# Fitting a helical minibinder to an Rrf2 family transcriptional regulator

The site on this Rrf2 family transcriptional regulator posed a familiar chemical problem: leucines, isoleucines and phenylalanines lay close to acidic side chains. A binder had to cover the oily surface without stranding charges away from water. The starting point was a 66-residue minibinder with three helices.

All structures and binding effects here were computed, not measured, and may be mistaken.

Target: MNHLLNISEGCSLAFHGLALIAENAPKRLNVKSVAAELQASEAHLAKVFQRLNKAGIISSVRGPSGGFVLNGPADEVSFLNVYEALEGVIKLNRCPLGKAVCSFNKCIFQGKLTKITRDMYKALDEIKLSDFTAEKN

Starting binder: SLEAFERFFRDLGSPRADRLLRRYKRARQLFRRSRGASGETRRALRRAYFQAFIEMIIFAALLANS

Predicted starting complex, target first:
């Protein structure tokens, strides 16, 4: 399996956590409340939210009414953005056998697997967080 | 927005891709129609919708590696 199949528990947790944050705006949610709702480890969710914060997808707000907020509109946060924040930037021209120097011109697939990968990445970029929140506004 | 994603799966011609696409579309419809439902119901429908989406992504990634 190449790294495109590495949709970790963390990536799933990130997306569901972001959906809750977006749906509850302007009310802020802390890690404890999100973890309770998702029935997930607080420690794991905290690490995920730290990665999302570092990527600029969310920000923390301190204080008694503090918690996390989404940095932009939910229709501008794609699944691809979340995946890259957790797993690193995806190289679209990677050989499926993991060879860093493999090129389209020397691969027996002649770009067929790369086209599927590119179409999938485009599709992942078109799937927005707002598609998973019940709001269309 | 989702038309390219759906067309990609439709064009694969695989019975499994067709089943995954139908399950995805049903889960999406149920979730998007759940606006007035309880938080628990909406959460369950969102999980089903996201799960259907993830299974399609996994299938597509497996095809990319085959």
């Amino acid at each position: 399996m190449n790294h495109l199949l590495n949709i970790s528990e963390g990536c799933s947790l990130a997306f569901h956590g972001l959906a809750l944050i977006a749906e509850n705006a302007p009310k802020r949610l802390n890690v404890k409340s999100v973890a309770a709702e998702l029935q997930a480890s607080e420690a794991h969710l905290a690490k995920v939210f730290q990665r999302l914060n570092k990527a600029g997808i969310i920000s923390s707000v301190r204080g008694p009414s503090g918690g996390f907020v989404l940095n932009g509109p939910a229709d501008e946060v794609s699944f691809l953005n979340v995946y890259e924040a957790l797993e690193g930037v995806i190289k679209l021209n990677r050989c499926p056998l993991g060879k860093a120097v493999c090129s389209f011109n020397k691969c027996i697939f002649q770009g067929k697997l790369t086209k599927i990968t590119r179409d999938m990445y485009k599709a992942l970029d078109e799937i927005k967080l707002s598609d998973f929140t019940a709001e269309k506004n | 927005s989702l038309e390219a994603f759906e067309r990609f799966f439709r064009d694969l011609g695989s019975p499994r891709a067709d089943r995954l696409l139908r399950r995805y579309k049903r889960a999406r419809q149920l979730f998007r129609r759940s606006r007035g439902a309880s938080g628990e119901t909406r959460r369950a429908l969102r999980r089903a919708y996201f799960q259907a989406f993830i299974e399609m992504i996994i299938f597509a990634a497996l095809l990319a590696n085959s």

The binder's third helix made most of the initial contacts, while its first lay against the target's Asp119 to Ile127 stretch. Each trial mutated the best binder so far, called the parent sequence, and was compared with it.

## Trial 1: glutamine 51 to aspartate, phenylalanine 53 to threonine

Introduced into the binder, glutamine 51 to aspartate and phenylalanine 53 to threonine gave an improved predicted affinity. Both sat in the third helix, where neither residue at 51 made steady contact. Phe53 had rested against the target's Phe79, Leu124, Ile127 and Phe132; threonine kept only Ile127 and Phe132. The binder shifted, and its Ile57 reached the target's Ala123 and Ile127. Less bulk may have allowed better seating, but neither mutation was tested alone. Both were carried forward.

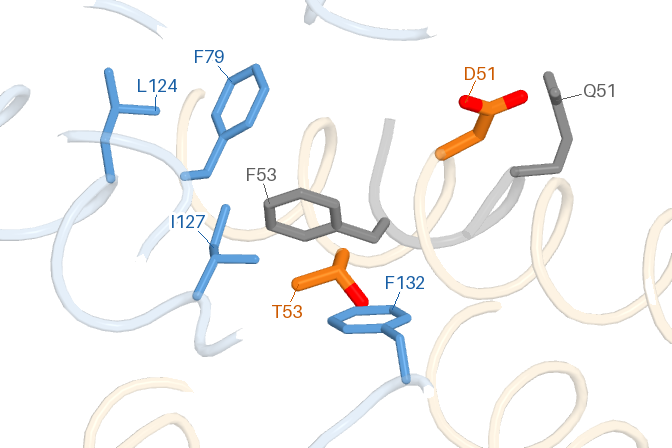
Phenylalanine 53 to threonine and glutamine 51 to aspartate, with the target's Phe79, Leu124, Ile127 and Phe132; old side chains are gray, new ones orange and target residues blue. The close-ups each come from a single predicted structure, whose polar contacts are dashed; a bond that most other predictions lack is treated as absent in the text.

## Trial 2: serine 1 to alanine

Serine 1 to alanine was likely a setback. At the binder's tip, the serine's backbone had hydrogen-bonded to the target's Glu126, which alanine only grazed. Alanine has the same backbone atoms, so the effect was presumably indirect. The parent sequence stood.

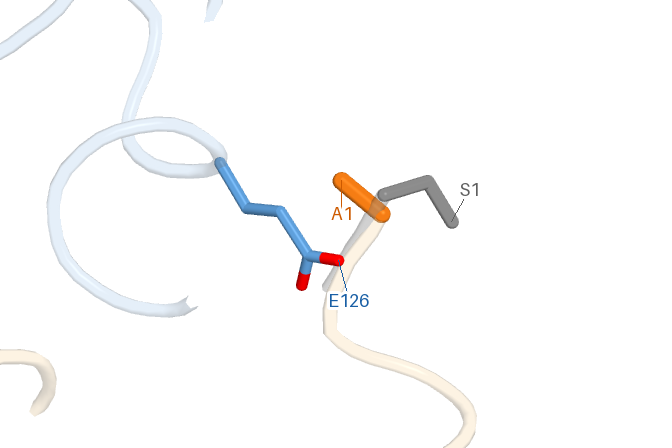
Serine 1 to alanine, beside the target's Glu126.

## Trial 3: arginine 43 to glutamine, phenylalanine 50 to tyrosine

Here arginine 43 to glutamine and phenylalanine 50 to tyrosine sharply lowered predicted binding. Both lay in the third helix. Neutral glutamine still touched the target's Glu37 but lost arginine's salt bridge and hydrogen bond to it. Tyrosine stayed against the target's Phe15, His16 and Phe79, trading Phe132 for Ser12. The binder moved, and its Arg42 lost a salt bridge to the target's Glu23. Lost charge pairing or a poorly accommodated hydroxyl could have been responsible. Neither mutation was kept.

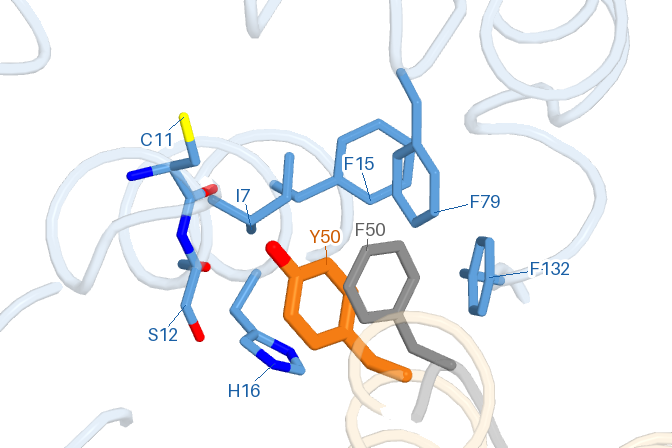
Phenylalanine 50 to tyrosine, among the target's Ser12, Phe15, His16, Phe79 and Phe132.

## Trial 4: arginine 46 to lysine

Arginine 46 to lysine left the predicted affinity severely compromised. From the third helix, arginine had touched the target's Ala19 and Phe132, formed a salt bridge with Glu23 and hydrogen-bonded to the Phe132 backbone. With lysine, the binder could not be placed reliably. Arginine's broad guanidinium group can engage several partners at once, which lysine perhaps could not match. Arg46 stayed.

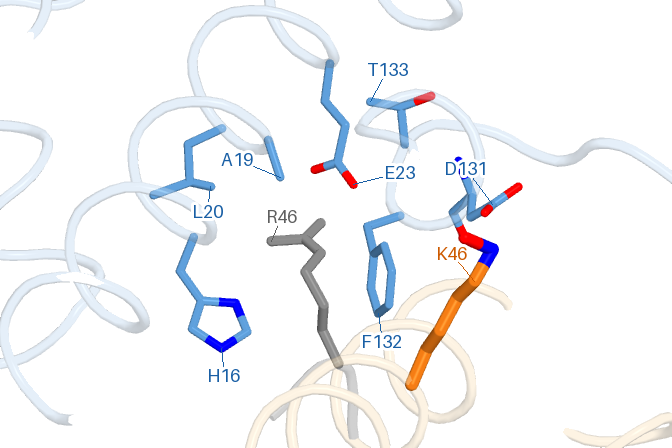
Arginine 46 to lysine, near the target's Ala19, Glu23 and Phe132.

## Trial 5: glutamate 55 to leucine

Glutamate 55 to leucine was probably a step backward. This third-helix glutamate had only brushed the target's Met1 and Asn2, and leucine found no lasting partner. The contacts explained little, and the mutation was dropped.

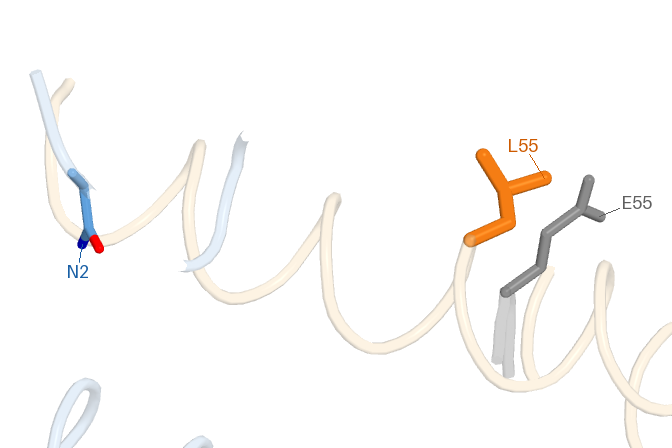
Glutamate 55 to leucine, near the target's Asn2.

## Trial 6: phenylalanine 50 to leucine

Here phenylalanine 50 to leucine raised predicted binding. Leucine kept the target's His16 and Phe132 but gave up Phe15 and Phe79. As the binder shifted, its Asp51 gained a hydrogen bond to the target's His16, and its Ile54 reached Ser12, although hydrogen bonds from its Ser1 and Arg43 were lost. A smaller, still hydrophobic side chain may have let its neighbors settle in. This became the parent sequence.

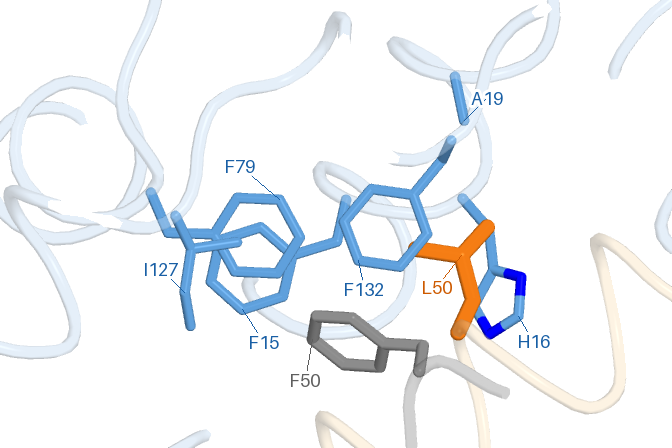
Phenylalanine 50 to leucine, with the target's Phe15, His16, Phe79 and Phe132.

## Trial 7: leucine 50 to arginine

Introduced into the binder, leucine 50 to arginine gave a much poorer predicted affinity. Leucine had nestled against the target's His16 and Phe132, whereas the arginine variant had no dependable docked structure. A long, charged side chain probably suited this largely nonpolar spot badly. Leu50 remained.

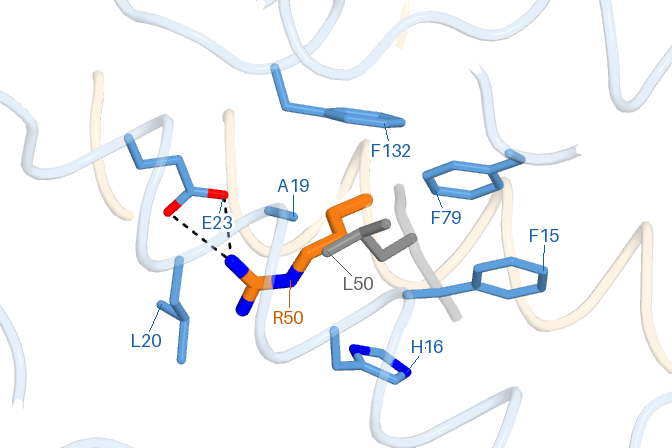
Leucine 50 to arginine, near the target's Phe15, His16 and Phe132.

## Trial 8: phenylalanine 5 to tryptophan

Phenylalanine 5 to tryptophan was likely a wash. In the first helix, the larger ring kept the target's Met120 and Ala123 and exchanged Asp119 for Ile127. The binder's Asp11 gained a salt bridge with the target's Lys115 but also approached the like-charged Asp119. Gains and losses may have canceled, and the parent sequence was unchanged.

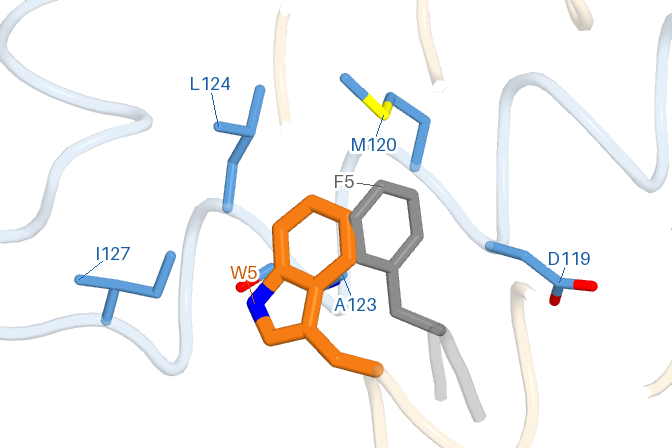
Phenylalanine 5 to tryptophan, against the target's Asp119, Met120, Ala123 and Ile127.

## Trial 9: phenylalanine 5 to leucine, alanine 60 to arginine

Here phenylalanine 5 to leucine and alanine 60 to arginine greatly reduced predicted binding. Leu5 lost phenylalanine's hold on the target's Asp119, Met120 and Ala123, merely skimming Ile127. Late in the third helix, Ala60 had touched the target's Met120; arginine only brushed Asp119 and Ala123. It may have been too large for the space, though the two effects were not separated. The pair was discarded.

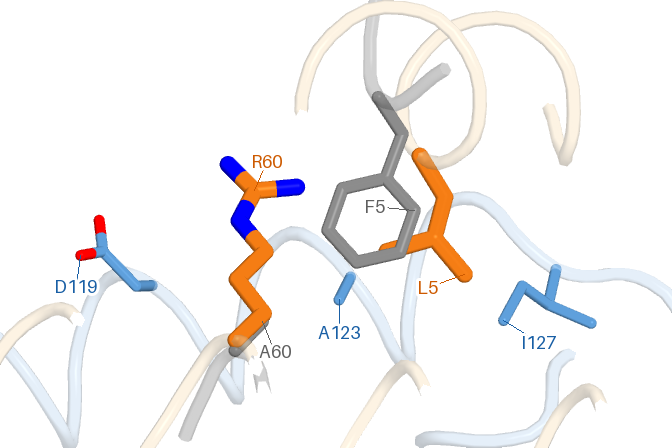
Alanine 60 to arginine and phenylalanine 5 to leucine, with the old binder overlaid on the new pose, near the target's Asp119, Ala123 and Ile127.

## Trial 10: arginine 46 to lysine

In the current parent sequence, arginine 46 to lysine gave a far weaker predicted affinity. This time lysine preserved arginine's contacts with the target's Glu23 and Phe132, salt bridge included, while the binder's Ala61 lost the target's Leu5. That hardly explained so large a drop, but both lysine trials suggested that positive charge alone was insufficient. Arginine was retained.

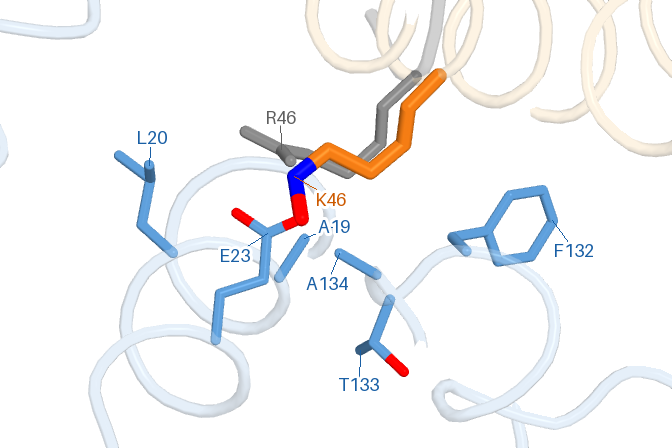
Arginine 46 to lysine, beside the target's Glu23 and Phe132.

## Trial 11: arginine 35 to histidine

Arginine 35 to histidine likely made little difference. In the loop after the second helix, arginine had formed a salt bridge with the target's Glu135, while histidine made no persistent contact. Charge pairs exposed to water often contribute little, which may have applied here. The mutation was not adopted.

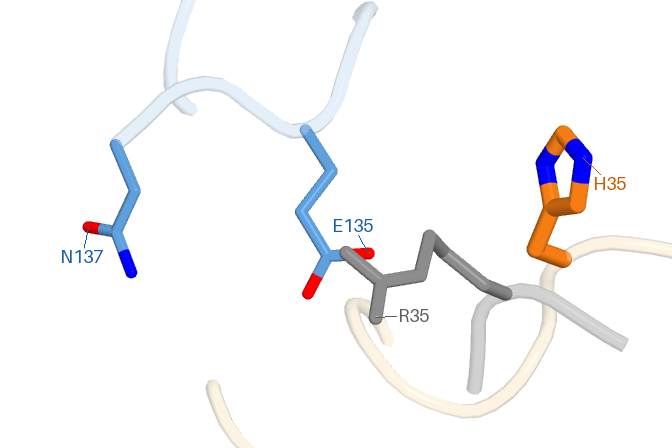
Arginine 35 to histidine, near the target's Glu135 and Asn137.

## Trial 12: isoleucine 54 to leucine, alanine 64 to aspartate

Here isoleucine 54 to leucine and alanine 64 to aspartate cut predicted binding steeply. Leu54 touched the target's Ser12 and Phe15, as isoleucine had. Near the third helix's end, Asp64 kept alanine's contact with the target's Ile116, added Leu5 and hydrogen-bonded to Thr117. That bond may not have repaid the cost of putting a charge among oily residues, although the altered shape at 54 could also have mattered. Both were set aside.

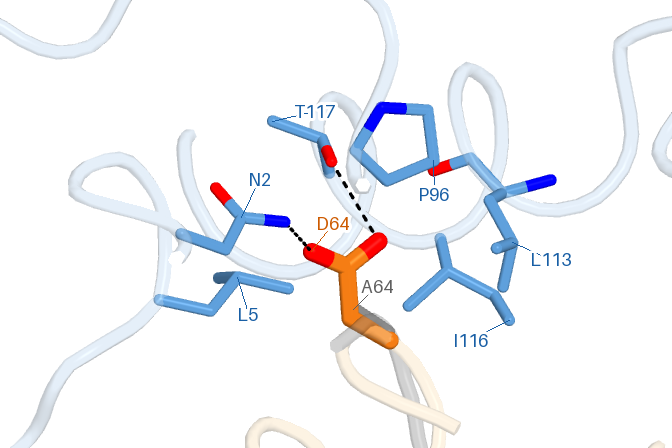
Alanine 64 to aspartate, among the target's Leu5, Ile116 and Thr117.

## Trial 13: isoleucine 58 to glutamine

Introduced into the binder's third helix, isoleucine 58 to glutamine improved the predicted affinity. Both side chains leaned on the target's Ile7, so the contacts offered no clear reason. Glutamine may have preserved that contact while presenting a polar tip to its surroundings. It joined the parent sequence.

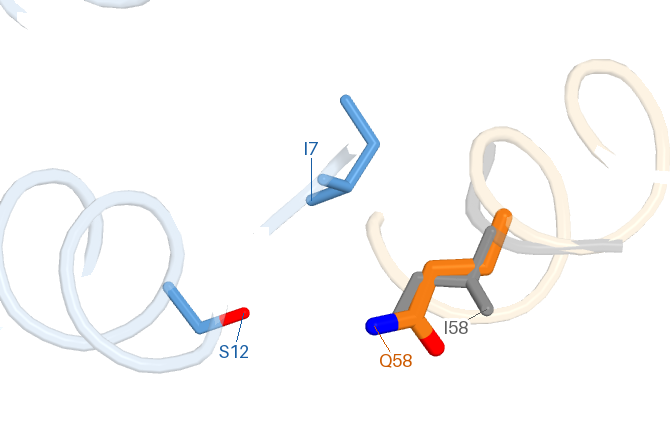
Isoleucine 58 to glutamine, beside the target's Ile7 and Ser12.

## Trial 14: isoleucine 57 to leucine

Isoleucine 57 to leucine was likely an improvement. Leucine kept the target's Met120 and Leu124, though it lost Ile7 in this model. It branches farther from the backbone and generally suits helices better, so shape or helix stability may have helped. It was carried forward.

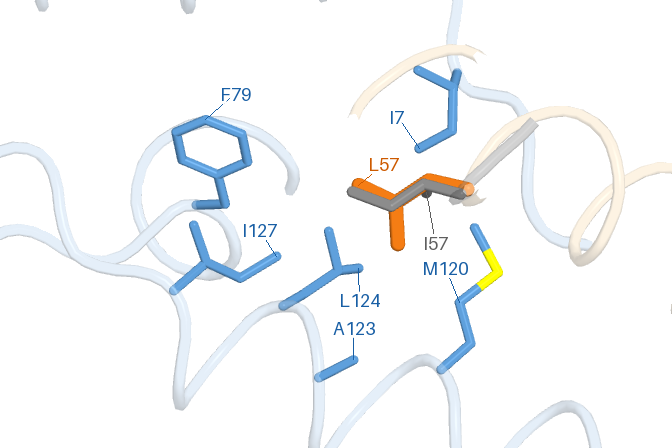
Isoleucine 57 to leucine, among the target's Ile7, Met120 and Leu124.

## Trial 15: phenylalanine 5 to leucine, alanine 60 to glycine

Here phenylalanine 5 to leucine and alanine 60 to glycine strengthened predicted binding. Leu5 kept the target's Ala123 but not Asp119 or Met120. Glycine, like alanine in this parent sequence, only grazed the target's Ile116 and Met120. The binder's Ala4 gained contacts with the target's Lys122 and Glu126, including a hydrogen bond from its backbone to Glu126. Reduced bulk may have let the first helix reseat. The result also pointed toward Arg60 as the trouble in trial 9, though the parent sequences differed. Both mutations were kept.

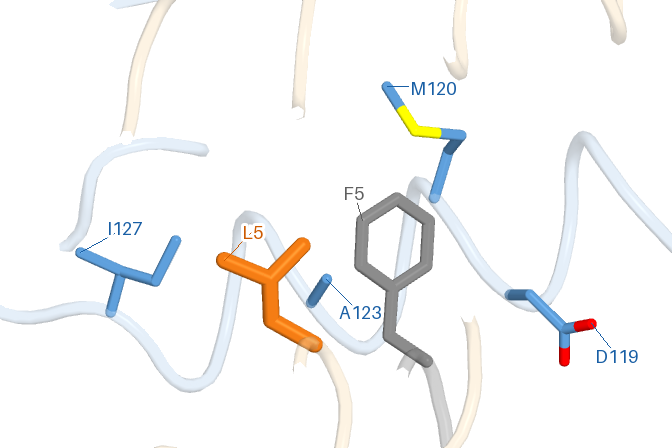
Phenylalanine 5 to leucine, near the target's Asp119, Met120 and Ala123.

## Trial 16: isoleucine 54 to methionine, glycine 60 to alanine

Together, isoleucine 54 to methionine and glycine 60 to alanine left the predicted affinity badly compromised. Methionine kept the target's Ser12 and Phe15 and added Phe79, while Ala60 pressed against Met120. Elsewhere, the binder's Ala4, Leu57 and Leu63 lost contact with the target's Glu126, Ile7 and Ile116, respectively. Added bulk may have pried these apart, but neither mutation could be singled out. The parent sequence stood.

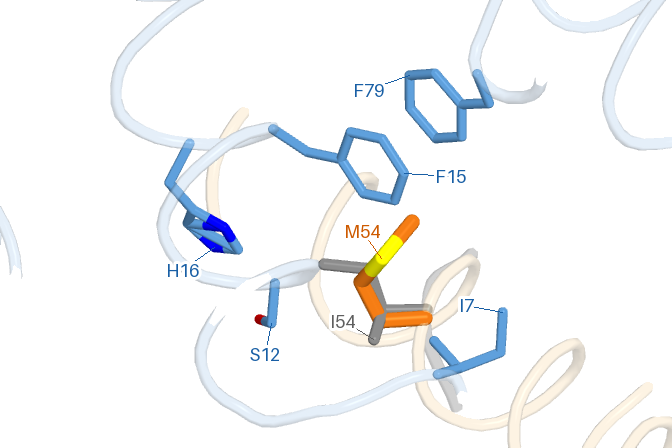
Isoleucine 54 to methionine, with the target's Ser12, Phe15 and Phe79.

## What this target wants from a binder

The best design came from trial 15. It carried Leu5, Leu50, Asp51, Thr53, Leu57, Gln58 and Gly60, had a confidently modeled interface, and was predicted to bind far better than the starting binder.

Final binder: SLEALERFFRDLGSPRADRLLRRYKRARQLFRRSRGASGETRRALRRAYLDATIEMLQFGALLANS

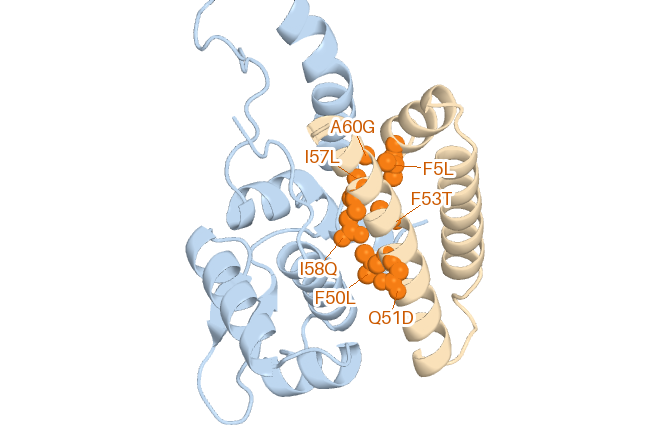
The final complex, with the target pale blue, the binder pale orange and side chains that differ from the start as orange spheres.

The predictions favored a third helix with medium-sized hydrophobic side chains: Leu50 against the target's His16 and Phe132, Ile54 against Ser12 and Phe15, and Leu57 among Ile7, Phe79, Met120, Leu124 and Ile127. Smaller residues at binder positions 5, 53 and 60 also fared well, though only in paired mutations.

Around that core, they favored arginine at binder position 46, linking the target's Glu23 to the Phe132 backbone. In the final model, the binder's Arg43 paired with the target's Glu37, Asp51 hydrogen-bonded to His16, and Gln58 hydrogen-bonded to the Ile7 backbone.

The predictions argued most clearly against lysine at 46 and arginine at 50, and also against alanine at 1 and leucine at 55. Paired mutations cast less certain doubt on glutamine at 43, tyrosine at 50, replacing Ile54, and charges at 60 or 64. Overall, they favored modest side chains that let the helices sit well over larger ones that touched more of the target.